Q: The target is the ATP synthase epsilon chain from Eubacteriales. How does the starting minibinder sit on it?

Target: MEDRIHLCVMTSAGVKYEKIVHYAGLPLEDGDAGILAGHAPLLAAVRDGPVKCEFGNMTEYVCVGNGVVDVLENSVTLLVRAAEAAQDIDLSRAEASERRARERIERKEATTDMLRAKASLQRALARKKTYRLSSEKTPG

Starting binder: MSKLSERAEELEELFLELYAEYEEKLESKGVVPFTDSFDDDDLSSENEKLWDEFQDELIEELAEFRKQ

A model of the two together, with the target as the first chain:
Amino acid sequence: MEDRIHLCVMTSAGVKYEKIVHYAGLPLEDGDAGILAGHAPLLAAVRDGPVKCEFGNMTEYVCVGNGVVDVLENSVTLLVRAAEAAQDIDLSRAEASERRARERIERKEATTDMLRAKASLQRALARKKTYRLSSEKTPG
Amino acid sequence: MSKLSERAEELEELFLELYAEYEEKLESKGVVPFTDSFDDDDLSSENEKLWDEFQDELIEELAEFRKQ
């Protein structure tokens, strides 16, 4: 039995990240889940957050927006709203997005804007977390 | 062709078909859809709600797809 998983991250624009890995760490709404070869079938909701990809002696991270993950027969496919490899994250832009979201929340605008502002905050925080994790394990 | 490549291709086709229906729904409501970028700061609470509904439908369709 191979110790390999085909990991694929897709958005409406198609495949954003594809890699053969031995471990995929997923940000499920119910909590983080680690996927290894032979994992039972899984169909679950994904929250904004980092996907951890381990292959060989390397680790890479991809920030995903909320969506769905399908795990079947050593294939892990994420169908998500947004995806951004850690190496492509601009920390200054993520920090700016965070500041804008916090300002909207602080102003306590109409309740419909609050849902938008909190969602934007979660996206910005996910990008910052993904950037930080990748920086701690800077690839060679 | 490997099963891993074939599975991803099948799911991509299904996802994009369902996404096209979702886009039509947004268009009929005058709602601008998300891009796949994290920099979409101006999206409305309605966008957030419609994506959550789509996500639920996607889970249901994937579950049905597995039975086939």

A: Its two helices lie against the target's strands, while the acidic loop between them reaches the target's arginine-rich helices. All structures and binding effects described here are computed predictions, not measurements.

Q: What does A8Q/A63I do? Binder A8 rests on target C8, and A63 grazes target L43.

A: The modelled interaction is essentially unchanged, so the parent sequence stays. Q8 hydrogen-bonds to target H6 and T77, and I63 packs against target L43, but contacts lost elsewhere may offset this.

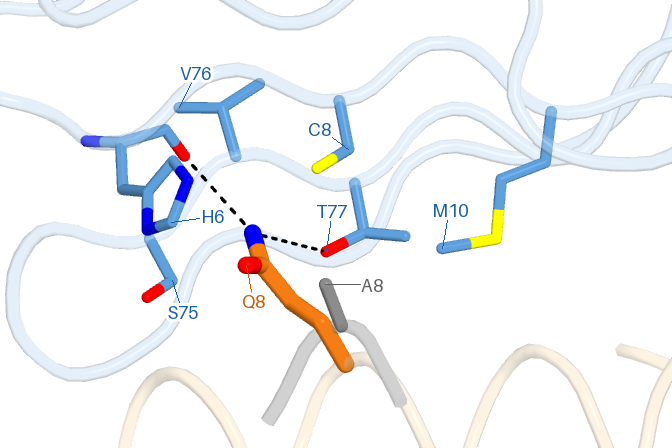
A8Q near target H6, C8 and T77, with the old side chain gray, the new one orange and target residues blue. Only one of the repeated predictions is pictured each time, with dashes for its possible hydrogen bonds; the text counts only contacts that most of the models share.

Q: And D40A/S45G? Binder D40 brushes target R123, and S45 lies against target L115.

A: Predicted binding holds level, and neither substitution is kept. A40 and G45 make only glancing contact, suggesting that the original side chains contribute little here.

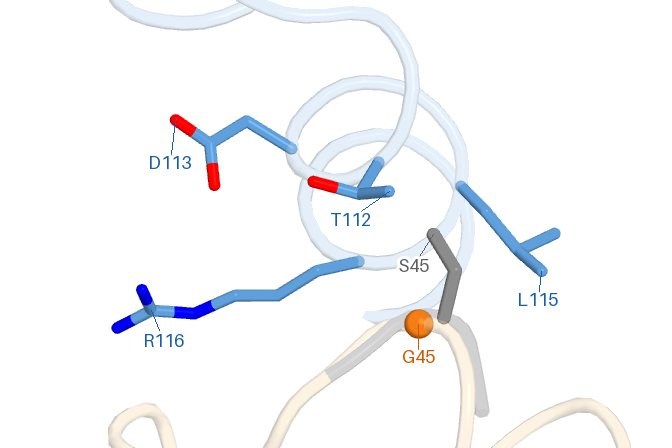
S45G beside target D113, L115 and R116.

Q: What about E12G/S44T/S45D? Besides S45 on target L115, binder E12 packs against target M10, and S44 skims target R116.

A: The modelled interaction gets stronger, and this becomes the parent sequence. G12 and T44 touch little, but D45 hydrogen-bonds to the backbone of target M114, L115 and R116. Aspartate suits the exposed amides at a helix's start, which may outweigh repulsion from target D113. Binder D40 also gains bonds to target R116 and S120. No single substitution can be credited.

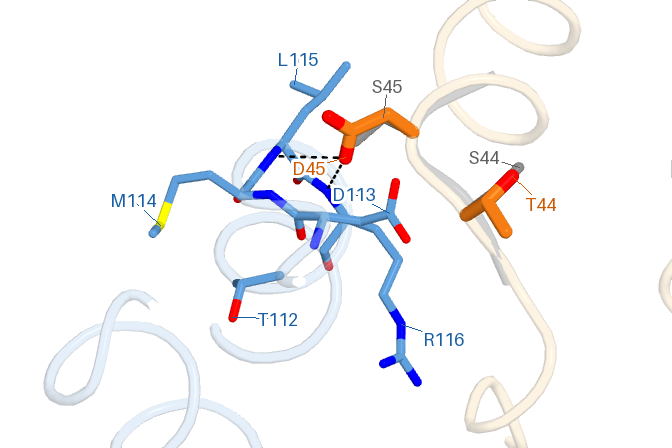
S45D and S44T beside target D113, M114, L115 and R116.

Q: How does D36W/T44Y/R66L fare? Binder D36 bonds to target T11 and K16, and T44 grazes target D113 and R116. Binder R66 pairs with target D70 and the backbone of target L42 and V71.

A: It is expected to be a much weaker binder. Y44 packs against target R81 and R123, W36 hardly touches, and L66 meets only target L43. Lost polar anchors, including D40's, probably outweigh the new packing.

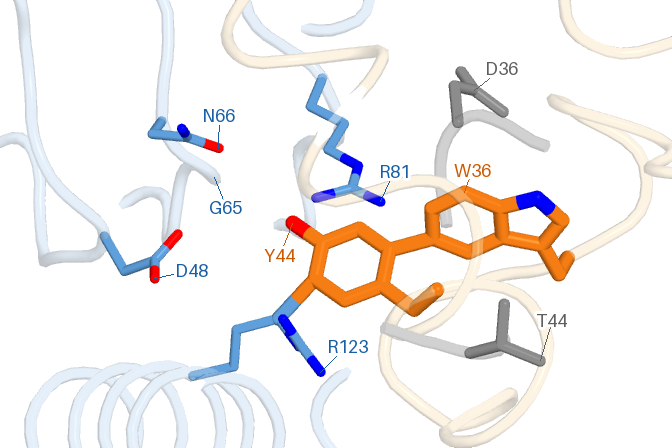
D36W and T44Y near target R81 and R123, with the old binder laid onto the new pose.

Q: Consider L11N/Q55D/L62E. Binder L11 rests on target D70 and T77, Q55 hydrogen-bonds to target N66 and G67, and L62 covers target L43 and L79.

A: This is computed to be strongly unfavorable. No reliable pose emerges, so the new contacts are unknown. Putting polar groups in place of packed leucines is a plausible cause.

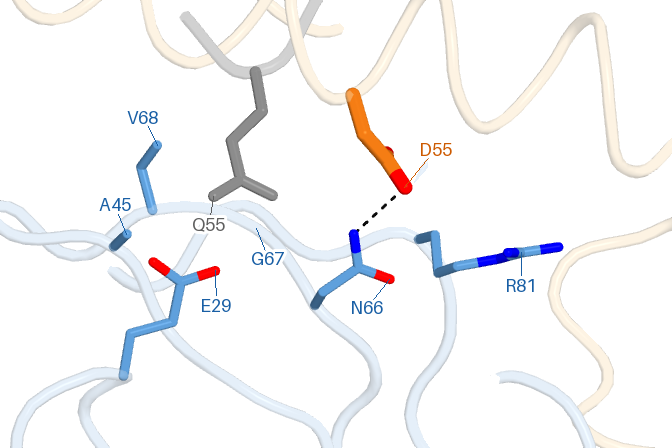
Q55D near target N66, G67 and V68.

Q: What happens with S5T/L14I? Binder S5 brushes target H6 and E18, while L14 has no consistent target contact.

A: The variant is expected to be a stronger binder and becomes the parent sequence. Neither position gains contacts, so the cause is unclear. Elsewhere, binder Y19 and N47 gain hydrogen bonds to target S12 and R81 respectively, while D36 leaves target T11.

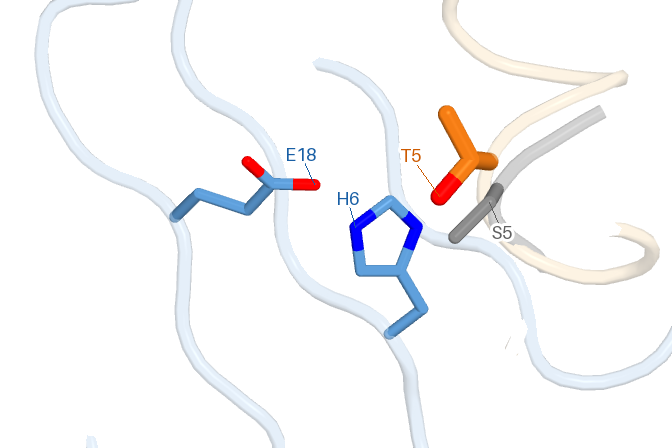
S5T beside target H6 and E18.

Q: And E9R/L11A/L43V? Binder E9 grazes target M10, L11 packs against target D70 and T77, and binder L43 skims target R81, R116 and R123.

A: The modelled interaction gets weaker, so the parent stays. R9 finds no steady partner, and V43 makes a backbone hydrogen bond to target R116. A11 scarcely reaches the strands, so lost packing may contribute.

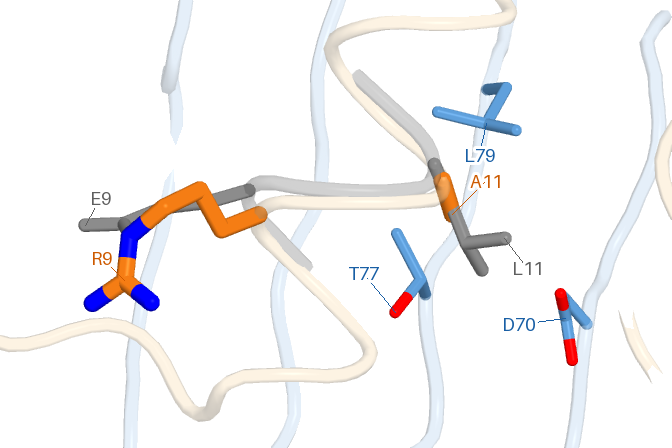
L11A and E9R, with target D70, T77 and L79.

Q: What of D41E/L43V? Binder D41 forms salt bridges with target R100 and R116, and binder L43 makes those light arginine contacts.

A: The pair is computed to be unfavorable. Both new residues bond to target R116 through backbone, but the salt bridges disappear. Glutamate's extra length may misplace the charge, though valine could share the blame.

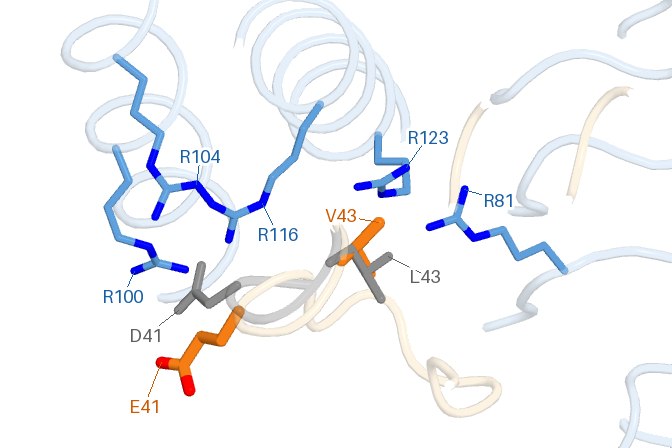
D41E and L43V near target R100, R116 and R123.

Q: How about S37D/D41E/Q55L? Binder S37 brushes target R81 and A82, D41 holds those salt bridges, and Q55 bonds to target N66 and G67.

A: A weaker binder is expected. D37 touches little, E41 again lacks the bridges, and L55 packs without hydrogen bonding. The latter two sites seem to need well-placed polar groups.

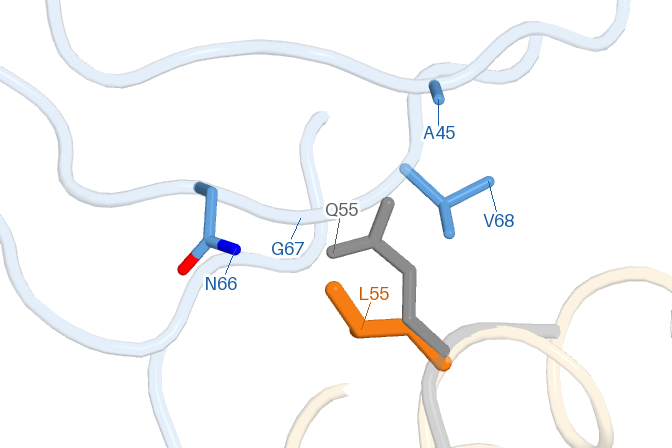
Q55L beside target N66, G67 and V68.

Q: What does R7P/D39E do? Binder R7 pairs with target D70 and rests on target L72 and S75, while D39 grazes target R93.

A: The change is computed to be about neutral and is not kept. P7 loses steady contact, while E39 gains a salt bridge to target R93, perhaps compensating.

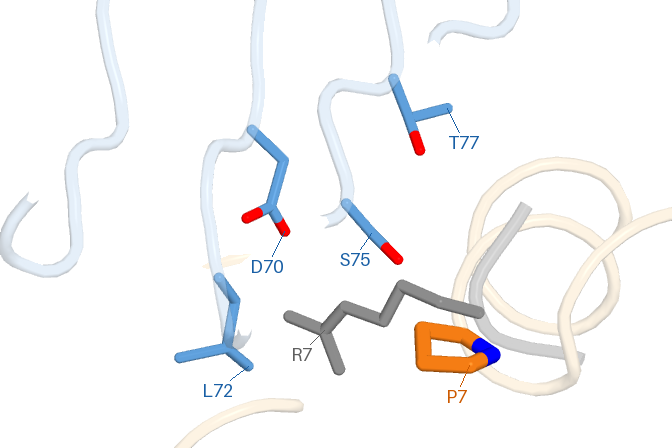
R7P near target D70, L72 and S75.

Q: And Y19R/F38Y/D39K? Binder Y19 hydrogen-bonds to target S12, and D39 skims target R93. Binder F38 nestles among target C63 to G65, A82 to E84, R123 and R127.

A: The modelled interaction gets much weaker. R19 loses the hydrogen bond, and K39 has no steady partner. Y38 bonds to target G65's backbone but loses packing on target C63 and V64. The pocket may poorly accommodate a hydroxyl, and added positive charge probably suits this basic surface badly.

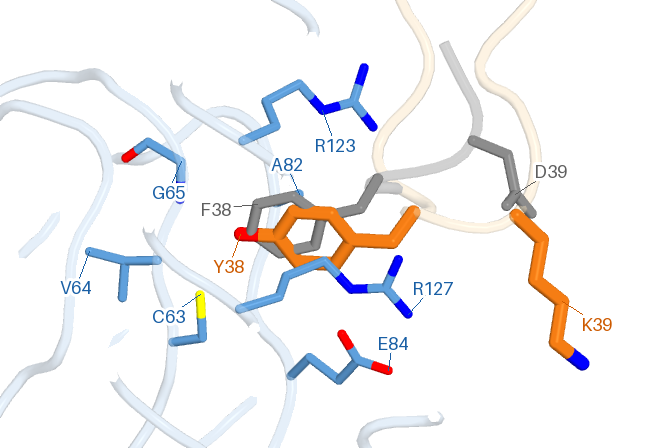
F38Y and D39K, with target C63, V64, G65, R123 and R127.

Q: What about F15T/L43W/D45H? Binder F15 covers target T11 and L79, binder L43 brushes the arginines, and D45 bonds to the backbone of target M114 to R116.

A: It is expected to be a far weaker binder. W43 packs against target R81, but T15 barely reaches target L79, and H45 loses the backbone bonds. Both losses probably matter.

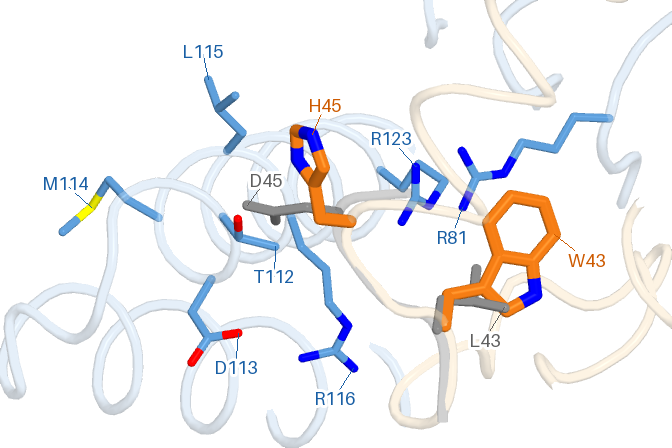
D45H and L43W near target R81, M114, L115 and R116.

Q: Consider R7L/Y19F/E48D. Binder R7 pairs with target D70, and Y19 bonds to target S12. Binder E48 bridges target R81 and R123 while packing against target L115, R116 and A119.

A: The modelled interaction weakens. L7 loses the salt bridge and F19 the hydrogen bond. The shorter D48 keeps both bridges but leaves target L115 and A119. These losses may add up.

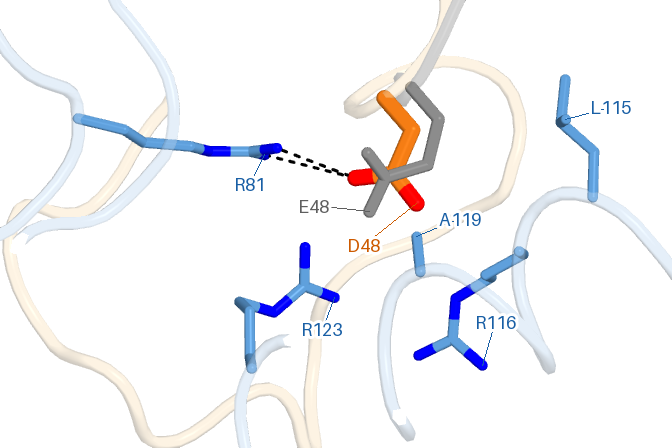
E48D among target R81, L115, A119 and R123.

Q: How does R7P/D40N fare? Binder R7 pairs with target D70, while D40 now bridges target R116 and R123 and bonds to target S120.

A: This is computed to be unfavorable. P7 has no steady contact, and N40 only grazes target R123. Although D40 seemed dispensable in the starting design, its charge appears useful once engaged.

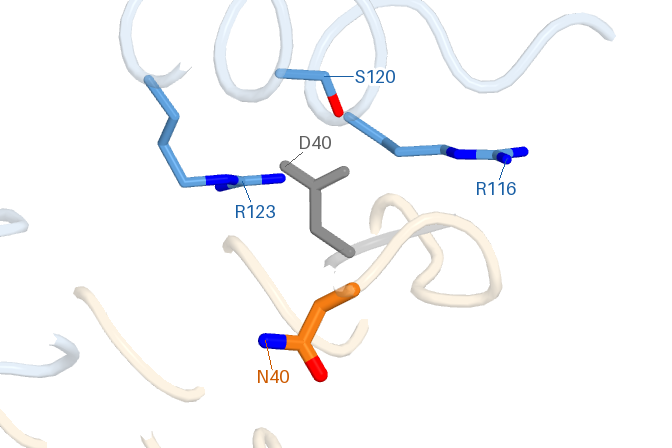
D40N beside target R116, S120 and R123.

Q: And R7P/L43V, replacing the binder's partner for target D70 and its leucine that skims target R81, R116 and R123?

A: The modelled interaction gets far weaker. P7 touches target S75, V43 makes its backbone bond to target R116, and binder D40 and D45 lose some contacts. These changes hardly explain so large a drop. R7P was tolerated alongside D39E, whereas every L43V variant is predicted to suffer, so valine may distort the loop.

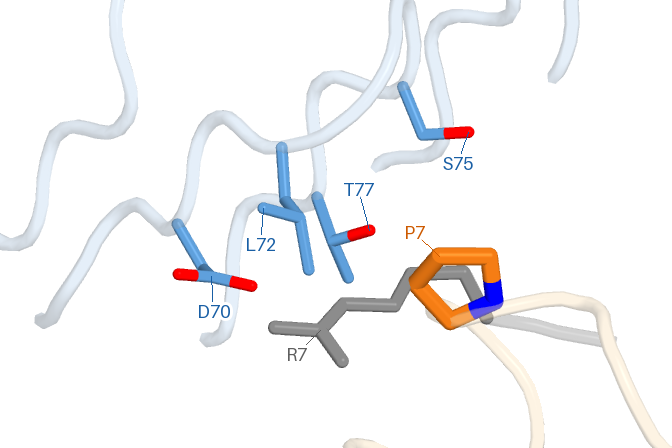
R7P with target D70, L72, S75 and T77.

Q: What happens with E9Y/E48L/L58E? Binder E9 grazes target M10, E48 bridges target R81 and R123, and L58 rests on target V68 and L79.

A: A much weaker binder is expected. Y9 finds no steady contact, L48 cannot form salt bridges, and E58 puts a charge against the same nonpolar pair. The latter two likely mismatch their surroundings.

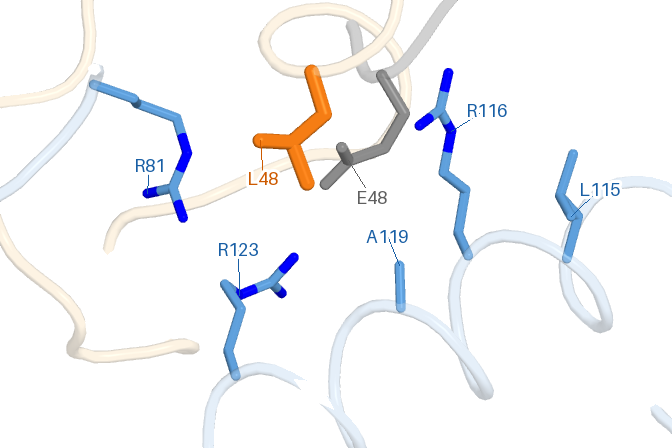
E48L near target R81, R116 and R123.

Q: What of F15L/L43E? Binder F15 packs against target T11 and L79, and binder L43 lightly touches the arginines.

A: The pair is computed to be strongly unfavorable. Yet L15 keeps those partners and adds target M10, while E43 bonds to target S120 and R123. Binder D40 loses packing on those same residues, so the acids may compete, but the contacts leave the large drop unexplained.

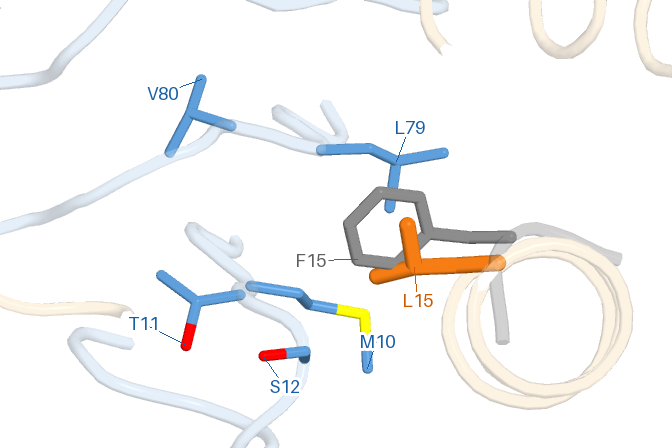
F15L beside target M10, T11 and L79.

Q: Which design comes out best?

A: The parent sequence carrying S5T/E12G/L14I/S44T/S45D. It is expected to be a much stronger binder than the start, with a confidently modelled interface.

Final binder: MSKLTERAEELGEIFLELYAEYEEKLESKGVVPFTDSFDDDDLTDENEKLWDEFQDELIEELAEFRKQ

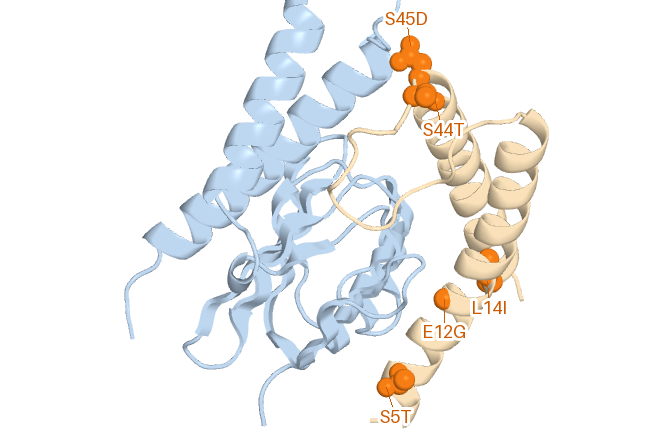
The final complex, with the target pale blue, the binder pale orange and side chains that differ from the start as orange spheres.

Q: What does this target want from a binder?

A: Since the substitutions come in groups, individual preferences are inferences. Against the target's strands, the predictions favor nonpolar bulk at binder L11, F15, L58 and L62, with F38 in the pocket beside target C63 and V64. At the target's basic helices they favor precisely placed acids: binder D40, D41 and E48 for the arginines, and D45 for the backbone of target M114 to R116. Binder Y19, Q55 and R66 supply further polar anchors.

The predictions disfavor shrinking the packed side chains or making them polar, neutralizing or resizing the engaged acids, and adding positive charge to the binder's loop. They also favor keeping binder L43, despite its light contact with the target.